# A minibinder for ADP-ribosyl-(dinitrogen reductase) hydrolase

The target is ADP-ribosyl-(dinitrogen reductase) hydrolase from Gammaproteobacteria, possibly a single domain of it.

Target sequence: MGLKCSPQVKQKLAQRHGVSLEEVQECIANRTGKFLEDMREDHKSDPPTQWFIAETDSGRQLKIVFILKDGDVVVKTAYVPNEDEKRIYIKYA

Starting binder sequence: QSEEERIERYLRRVERRIRRRFGARLISIRVVRVRYSEGSRKFYFRLYVNYIDDDGLYTIRIYTFVIVRDDDNPEIFFFFLDLQ

The two are predicted to dock like this:
């Protein structure tokens, strides 16, 4: 299982969110909660978009949004979650 | 030879093998953990290898190299491709 990211998404993470791919990998390695699915009707996809919240090695809390494809985590976006997203993750993951 | 010098020598061998495998597609290597198992005399090198795959995607995989501590004949075992 590998972490994969398109050049376009990598650039968006860096420029819009200040998130590096290494930070995403750290969050994957540090994850203790489950993956949650995006259940919004207008965001359904195949394979489904999933997400989790975890910390980088430095303690930075990030929301990672991804799909699973051929056993790899393909990143869609990543950013610092708001308080509502953190509350949802704690409740259901 | 100090333990630090031994670890650095082994790490250079691991890095050379990674560079040969990935060539120009290699972006970076980060050593995540080095562990020595006294009972088995094995060094475990866990690394994140950052590279561009055949489809042009930025990729990070975890590699674990195992080297048996021995004279001048260290063995390099298979590595795990695993995201936890």
């Amino acid at each position: 299982m590998g972490l994969k990211c398109s050049p376009q998404v990598k650039q968006k993470l860096a420029q819009r969110h200040g998130v590096s791919l290494e930070e995403v990998q750290e969050c994957i390695a540090n994850r203790t909660g489950k993956f949650l699915e995006d259940m919004r009707e207008d965001h359904k996809s195949d394979p489904p978009t999933q997400w989790f919240i975890a910390e980088t090695d430095s303690g930075r809390q990030l929301k990672i949004v991804f799909i699973l494809k051929d056993g790899d985590v393909v990143v869609k976006t990543a950013y610092v979650p708001n308080e509502d997203e953190k509350r949802i993750y704690i409740k259901y993951a | 030879q100090s333990e630090e010098e031994r670890i650095e020598r082994y790490l250079r061998r691991v890095e050379r093998r990674i560079r040969r495998r990935f060539g120009a597609r290699l972006i970076s290597i980060r050593v995540v953990r080095v562990r020595y198992s006294e009972g088995s005399r094995k060094f475990y090198f866990r690394l994140y290898v950052n590279y561009i795959d055949d489809d042009g995607l930025y990729t990070i995989r975890i590699y674990t190299f195992v080297i048996v501590r021995d004279d001048d004949n260290p063995e390099i075992f298979f590595f795990f491709l695993d995201l936890q």

All structures and outcomes here are computed predictions, and none has been tested in the laboratory.

## The binder's strands and the target's N-terminus

Round 1 applies N50D + L83E to the starting binder, our first reference. Binder Asn50 hydrogen-bonds to target Glu22, and binder Leu83 rests against target Met1 and Gly2. The variant is predicted to bind more weakly and is set aside. It has no reliable modelled position on the target, but repulsion between the new Asp50 and target Glu22 is one plausible cause.

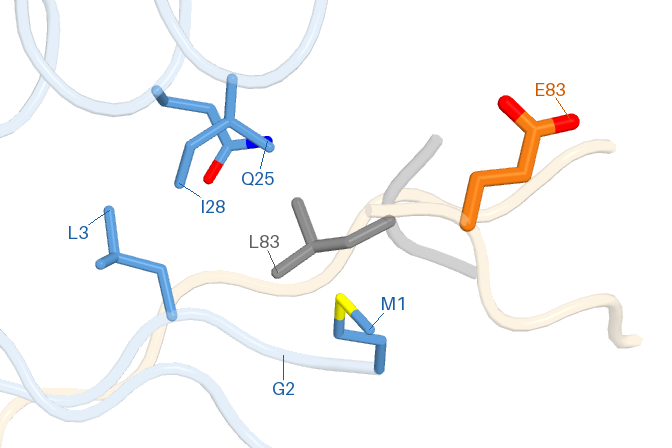
L83E near target Met1, Gly2, Leu3, Gln25 and Ile28, with the old side chain gray, the new one orange and the target's residues blue. These views use one predicted model apiece and draw its polar contacts as dashes; only those that persist from model to model count as bonds in the text.

Round 2 tests S28T + L57F + Y58F. Binder Ser28 grazes target Glu22, while binder Leu57 lies along target Lys4, Cys5 and Ser6. Binder Tyr58 pairs its backbone with target Cys5 and leans on Pro7 and Lys10. Predicted affinity is lower, so the reference stands. The placement is again too uncertain to read, and even a change as modest as removing the tyrosine's hydroxyl cannot be blamed or excused.

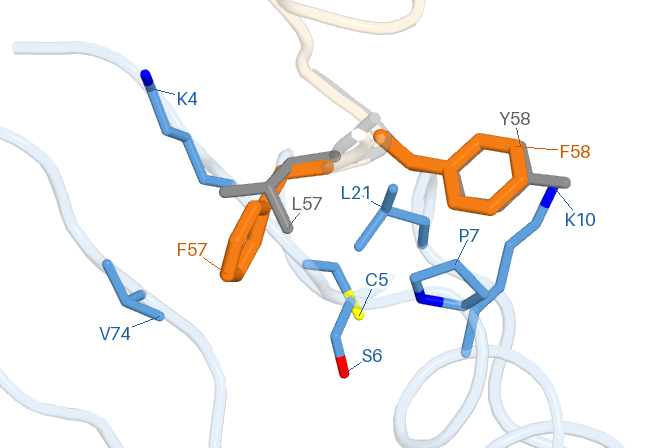
Y58F and L57F beside target Lys4, Cys5, Ser6, Pro7, Lys10, Leu21 and Val74.

Round 3 combines L57W + I62T + F80D + L83Y. Binder Leu57 covers target Lys4 through Ser6, and binder Leu83 covers Met1 and Gly2. The binder's Ile62 just reaches target Gln25, and its Phe80 has no lasting contact. This design is predicted to bind more tightly and becomes the reference.

Binder Trp57 keeps the leucine's partners and adds target Val74, suggesting that the broad indole ring covers this patch better. The binder's Tyr83 only brushes target Met1, and its Thr62 and Asp80 make no stable contact. Binder Asp82 gains a backbone bond to target Met1, while binder Thr59 loses its hydrogen bond to target Lys4. The credit belongs to the four mutations as a set.

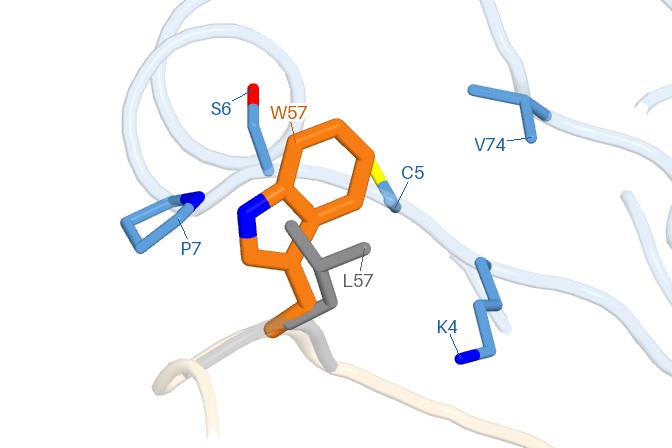
L57W with target Lys4, Cys5, Ser6, Pro7 and Val74.

Round 4 introduces Y58H + D82T + Q84N. Binder Tyr58 contacts target Cys5, Pro7 and Lys10, binder Asp82 bonds to the backbone of target Met1, and binder Gln84 skims that methionine. The variant, predicted to bind more weakly, is dropped. No dependable arrangement emerges, though the smaller, more polar histidine may cover the target's proline less well.

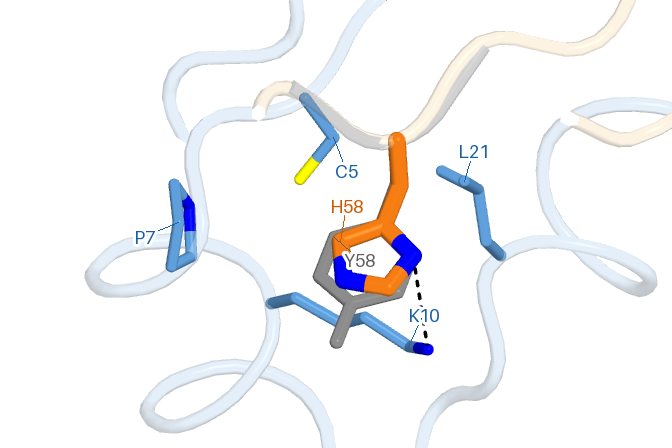
Y58H among target Cys5, Pro7, Lys10 and Leu21.

## The helical surface around target Glu22 and Gln25

Round 5 makes N50L + I60G. Binder Asn50 hydrogen-bonds to target Glu22. Binder Ile60 pairs its backbone with target Leu3 and packs against Leu3, Leu21, Glu22 and Gln25. Predicted affinity is higher, and the pair is carried forward.

Binder Gly60 retains the backbone bond, while Leu50, on the neighboring strand, takes over the packing against target Leu21, Glu22 and Gln25. Binder Tyr48 now reaches target Glu26 and Ala29, and binder Val49 gains a backbone hydrogen bond to target Gln25. The mutations appear complementary: one vacates space and the other fills it, perhaps letting the sheet settle closer to the helix.

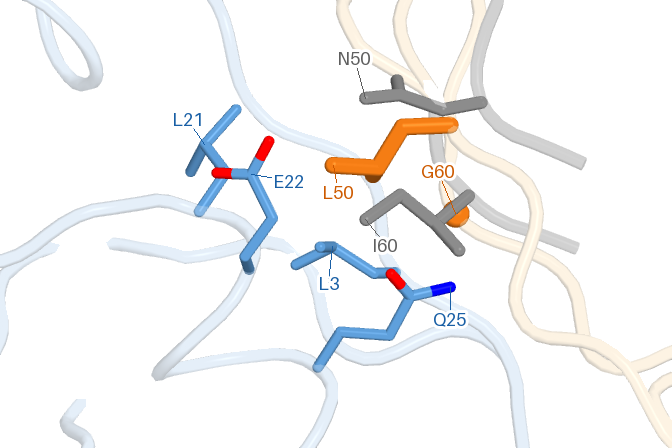
I60G and N50L facing target Leu3, Leu21, Glu22 and Gln25.

Round 6 tries T59D + G60Y + Q84Y. In the current reference, binder Thr59 again hydrogen-bonds to target Lys4 and packs against it. Binder Gly60 pairs with target Leu3, and binder Gln84 has no regular partner. Predicted affinity is much lower, and the set is discarded.

Several new contacts look attractive: binder Asp59 forms a salt bridge with target Lys4, and binder Tyr60 packs against target Leu3, Leu21, Glu22 and Gln25. Yet binder Leu50 loses target Leu21 and Glu22, and binder Val49 loses its bond to Gln25. The ring probably competes with Leu50 for space.

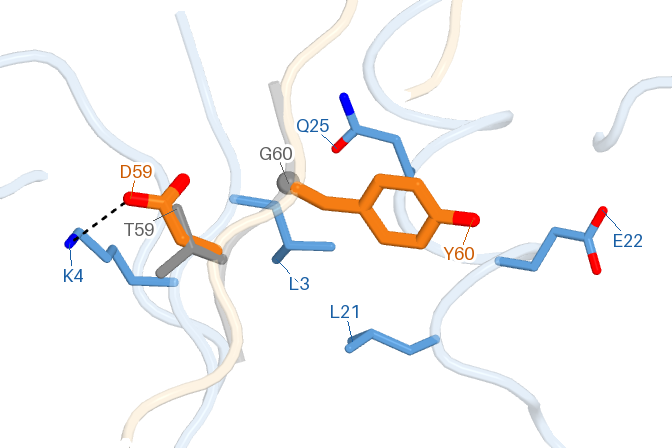
G60Y and T59D with target Leu3, Lys4, Leu21, Glu22 and Gln25.

Round 7 pairs S28E + D53A. Binder Ser28 lightly touches target Glu22, and binder Asp53 forms a salt bridge with target Lys4. This variant is predicted to bind far more weakly and is not kept. Binder Glu28 presses a negative charge against target Glu22, while binder Ala53 hardly reaches the lysine. Binder Val49 and Arg61 also lose backbone bonds to target Gln25. Either the added repulsion or the missing attraction could be responsible.

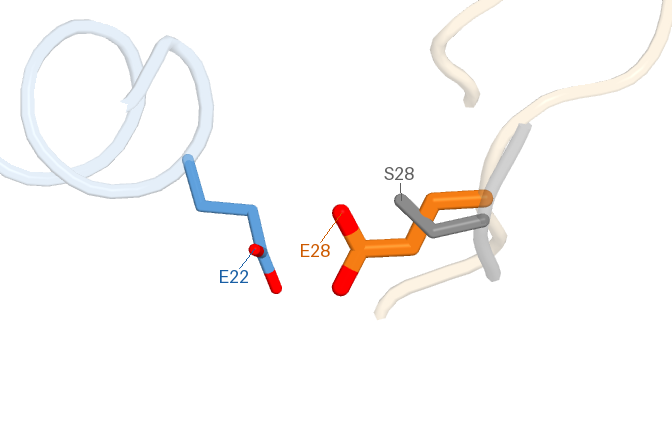
S28E next to target Glu22.

Round 8 is a single mutation, R30H. Binder Arg30 lies against target Glu22, hydrogen-bonds to Gln25 and forms a salt bridge with Glu26. With histidine, predicted affinity is lower, so arginine stays. Binder His30 bonds to target Asp57 instead, and binder Ser28 gains a bond to target Glu22. These evidently do not compensate, probably because a short, largely neutral side chain cannot replace a long positive one on this acidic surface.

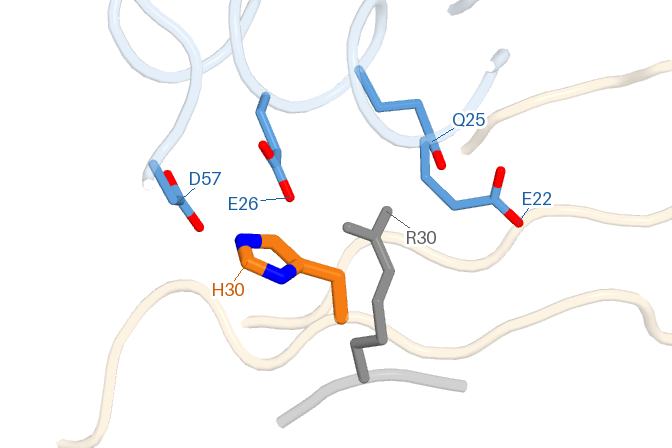
R30H with target Glu22, Gln25, Glu26 and Asp57.

## The target's first strand and the binder's periphery

Round 9 tests D82N alone, where binder Asp82 sits against target Met1 and Gly2. Predicted affinity is essentially unchanged, and the reference is retained. Binder Asn82 touches both residues only faintly, suggesting that neither this packing nor the negative charge contributes much.

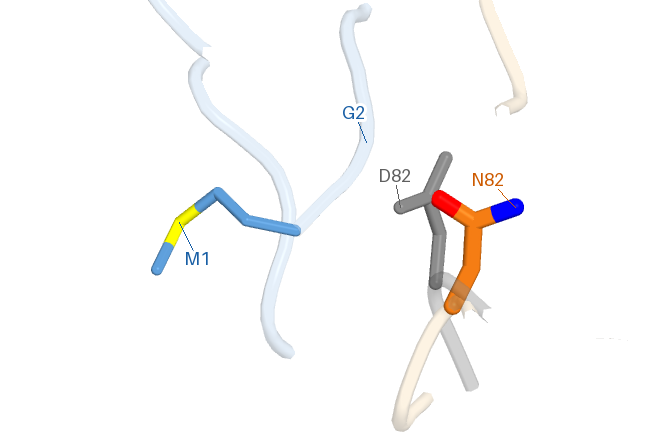
D82N beside target Met1 and Gly2.

Round 10 brings W57Y + G60A. Binder Trp57 spans target Lys4, Cys5, Ser6 and Val74, and binder Gly60 meets target Leu3 through its backbone. The result is predicted to bind much more weakly, and neither mutation is adopted.

Binder Tyr57 reaches only target Cys5 and Ser6. Binder Ala60 keeps the backbone bond and packs against target Leu3 and Gln25, but binder Leu50 loses target Leu21. The smaller ring may cover too little, and even a methyl group at 60 may crowd the leucine; this round cannot separate the two.

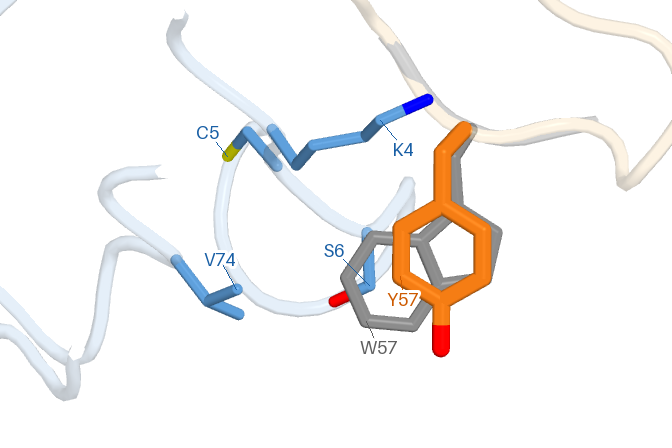
W57Y with target Lys4, Cys5, Ser6 and Val74.

Round 11 makes S40R in a binder loop, where the serine has no persistent target contact. The mutant is predicted to bind more tightly and replaces the reference. Binder Arg40 makes no persistent contact either. Elsewhere, binder Arg46 now packs against target Ala29 and hydrogen-bonds to Asn30, and binder Ser28 bonds to target Glu22. The benefit seems indirect, perhaps through loop shape or overall charge, but the contacts do not reveal how.

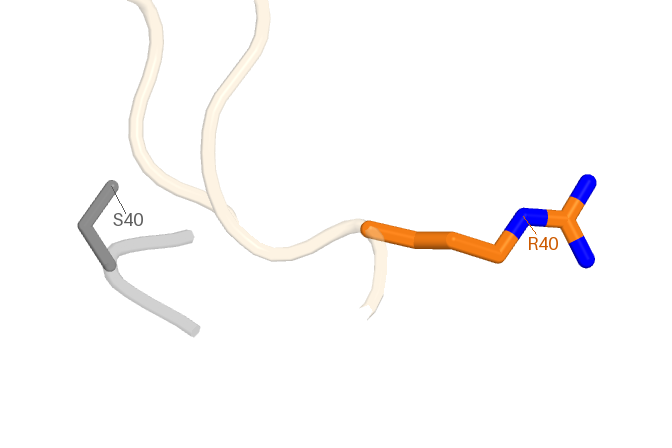
S40R, with the old binder laid onto the new pose and no target residue near enough to draw.

## The binder's second, third and fourth strands

Round 12 combines R46H + D82N. Binder Arg46 contacts target Ala29 and Asn30 and forms a salt bridge with target Asp57. Binder Asp82 touches target Met1 and pairs with its backbone. Predicted affinity is far lower, leaving the reference in place.

Binder His46 holds none of the arginine's partners, and nearby Tyr48 also loses target Asp57. Binder Asn82 still bonds to the backbone of target Met1. Since D82N made little difference in round 9, losing the arginine's reach and charge is the likelier cause.

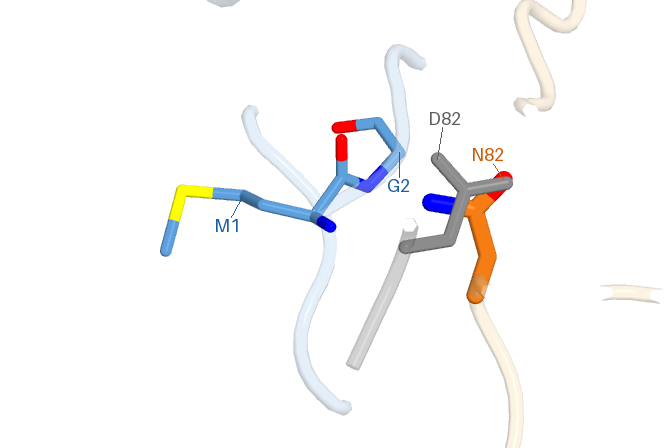
D82N near target Met1 and Gly2.

Round 13 tries R61V + D82N. Binder Arg61 forms a salt bridge with target Asp72, sits near the like-charged Lys4, and bonds through its backbone to Gln25. Binder Asp82 again starts against target Met1. Predicted affinity is about the same, and the reference stays.

Binder Val61 keeps the backbone bond, binder Thr62 gains a hydrogen bond to target Gln25, and binder Asn82 drifts out of contact. Removing an attraction and a repulsion together may roughly cancel.

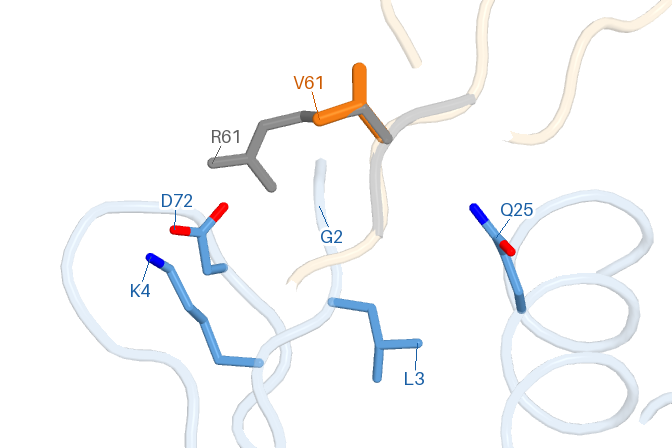
R61V with target Gly2, Leu3, Lys4, Gln25 and Asp72.

Round 14 applies D82N alone to this reference, whose Asp82 packs against target Met1 and bonds to its backbone. The variant is predicted to bind about as tightly and is not adopted. Binder Asn82 preserves the backbone bond, which needs no particular side chain. This comparison points to R46H as the source of the loss in round 12, and suggests that R61V is itself nearly neutral.

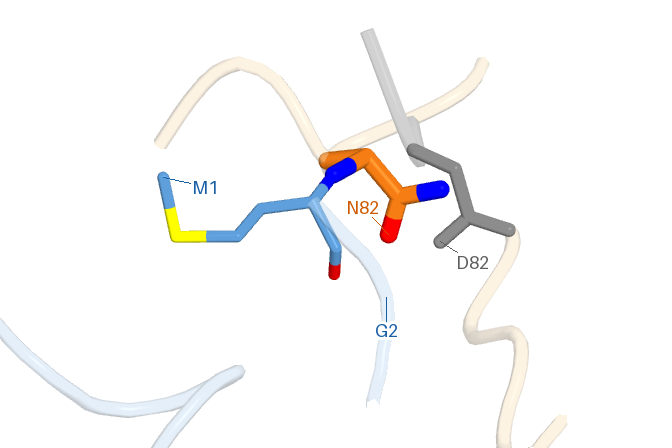
D82N alongside target Met1 and Gly2.

Round 15 introduces W57Q + Y58V + G60S. Binder Trp57 covers target Lys4 through Ser6 and Val74. Binder Tyr58 contacts target Cys5, Pro7, Lys10 and Leu21, and binder Gly60 pairs with target Leu3. Predicted affinity is much lower, and the variant is rejected. Its position on the target is uncertain, but removing both aromatic rings while adding a side chain at 60 plausibly undermines this whole strand's fit.

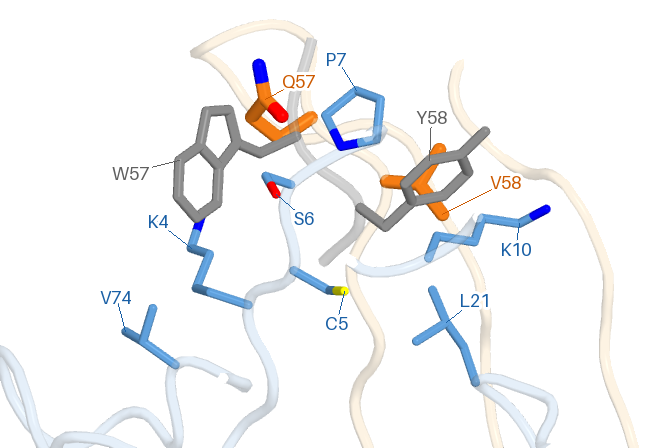
Y58V and W57Q, with the variant laid onto the earlier design's pose, near target Lys4, Cys5, Ser6, Pro7, Lys10, Leu21 and Val74.

## The rim of the interface and positions behind it

Round 16 tests E3V + T59S + D82N. The binder's Glu3, in its helix, has no stable target contact. Binder Thr59 packs against and hydrogen-bonds to target Lys4, and binder Asp82 engages target Met1. This combination is predicted to bind more tightly and becomes the reference.

The mutated residues do little directly: binder Ser59 grazes target Leu3 and Lys4, while binder Val3 and Asn82 have no regular partners. New hydrogen bonds join binder Thr62 to target Gln25, and binder Tyr83 and Gln84 to the backbones of target Gly2 and Ala29, respectively. Binder Ser28 loses target Glu22, and binder Leu50 loses Leu21. A small repositioning may explain the gain, but no single mutation can claim it.

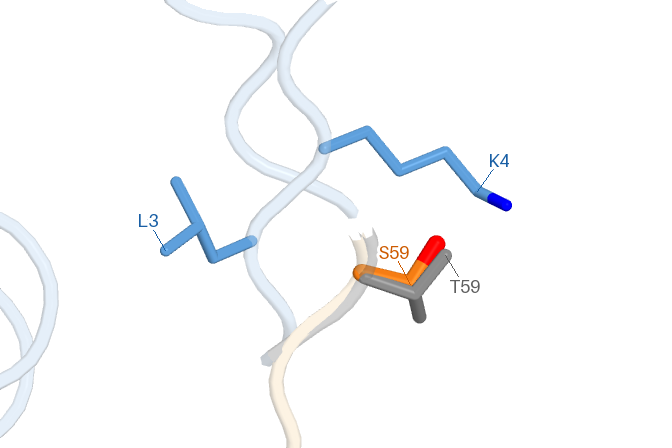
T59S beside target Leu3 and Lys4.

Round 17 makes R6L + R21Q + R46H + N73E. Of these binder residues, only Arg46 consistently meets the target, at Ala29, Asn30 and Asp57. The variant is predicted to bind far more weakly and is abandoned. None of the new residues holds a contact, and binder Tyr48 again loses its packing on target Asp57. Binder Arg61 regains its salt bridge with target Asp72, apparently to little effect. The pattern echoes round 12, although the sizable drop in the binder's positive charge may also contribute.

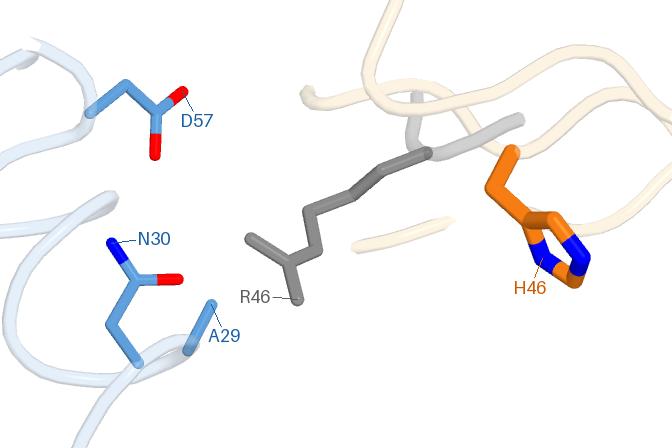
R46H with target Ala29, Asn30 and Asp57.

Round 18 applies A24D + I27V, at binder loop and strand positions with no lasting target contact. Predicted affinity is much lower, so the reference holds. Neither replacement engages the target, yet binder Arg46 loses target Ala29, Asn30 and Asp57, despite added contacts from binder Arg30, Tyr48 and Asn82. The mutations may disturb the binder's own packing and shift its sheet, though the contacts do not establish this.

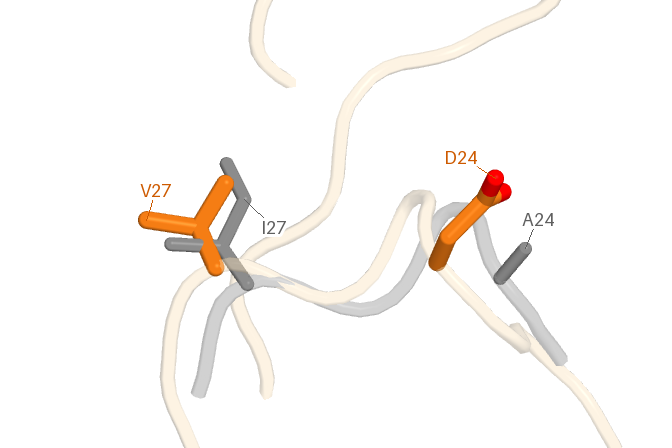
A24D and I27V, with no target residue close enough to show.

## The complete interface

The best design comes from round 16 and carries E3V + S40R + N50L + L57W + T59S + I60G + I62T + F80D + D82N + L83Y. It is predicted to bind far more tightly than the starting binder, with a confidently modelled interface.

Final binder sequence: QSVEERIERYLRRVERRIRRRFGARLISIRVVRVRYSEGRRKFYFRLYVLYIDDDGWYSGRTYTFVIVRDDDNPEIFFFDLNYQ

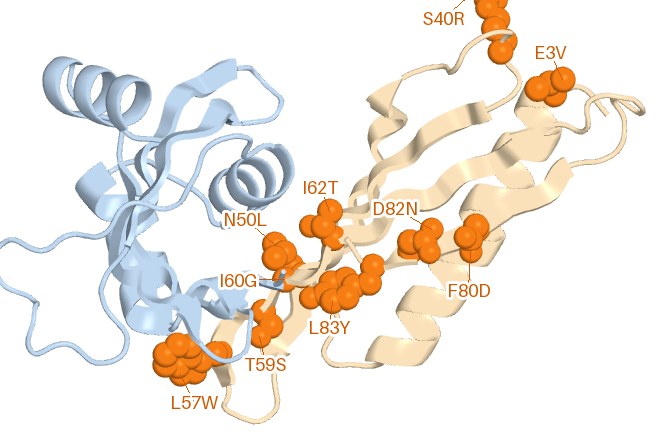
The whole final complex, with the target pale blue, the binder pale orange and side chains that differ from the start as orange spheres.

The predictions favor a binder strand that pairs with the target's first strand, with binder Tyr58 opposite target Cys5 and binder Gly60 opposite target Leu3. They favor large aromatics alongside: binder Trp57 reaching target Val74, and Tyr58 covering target Pro7, Lys10 and Leu21. Against the target's helix, the preferred pairing is leucine at binder position 50 with glycine at 60. Every variant restoring a side chain at 60 beside Leu50 has lower predicted affinity, though each also carries other mutations. Target Gln25 collects hydrogen bonds from binder Val49, Arg61 and Thr62.

The favored charges complement the target: binder Arg30 meets target Glu26, binder Asp53 meets target Lys4, and binder Arg46 meets target Asp57, supported by neighboring Tyr48. Binder position 61 tolerates valine, and 82 accepts aspartate or asparagine. The predictions argue against histidine in place of Arg30 or Arg46 and, less directly, against acids facing target Glu22, smaller side chains at 57 and 58, and crowding at 60. They also favor care at binder positions away from the target, where mutations can move predicted affinity in either direction.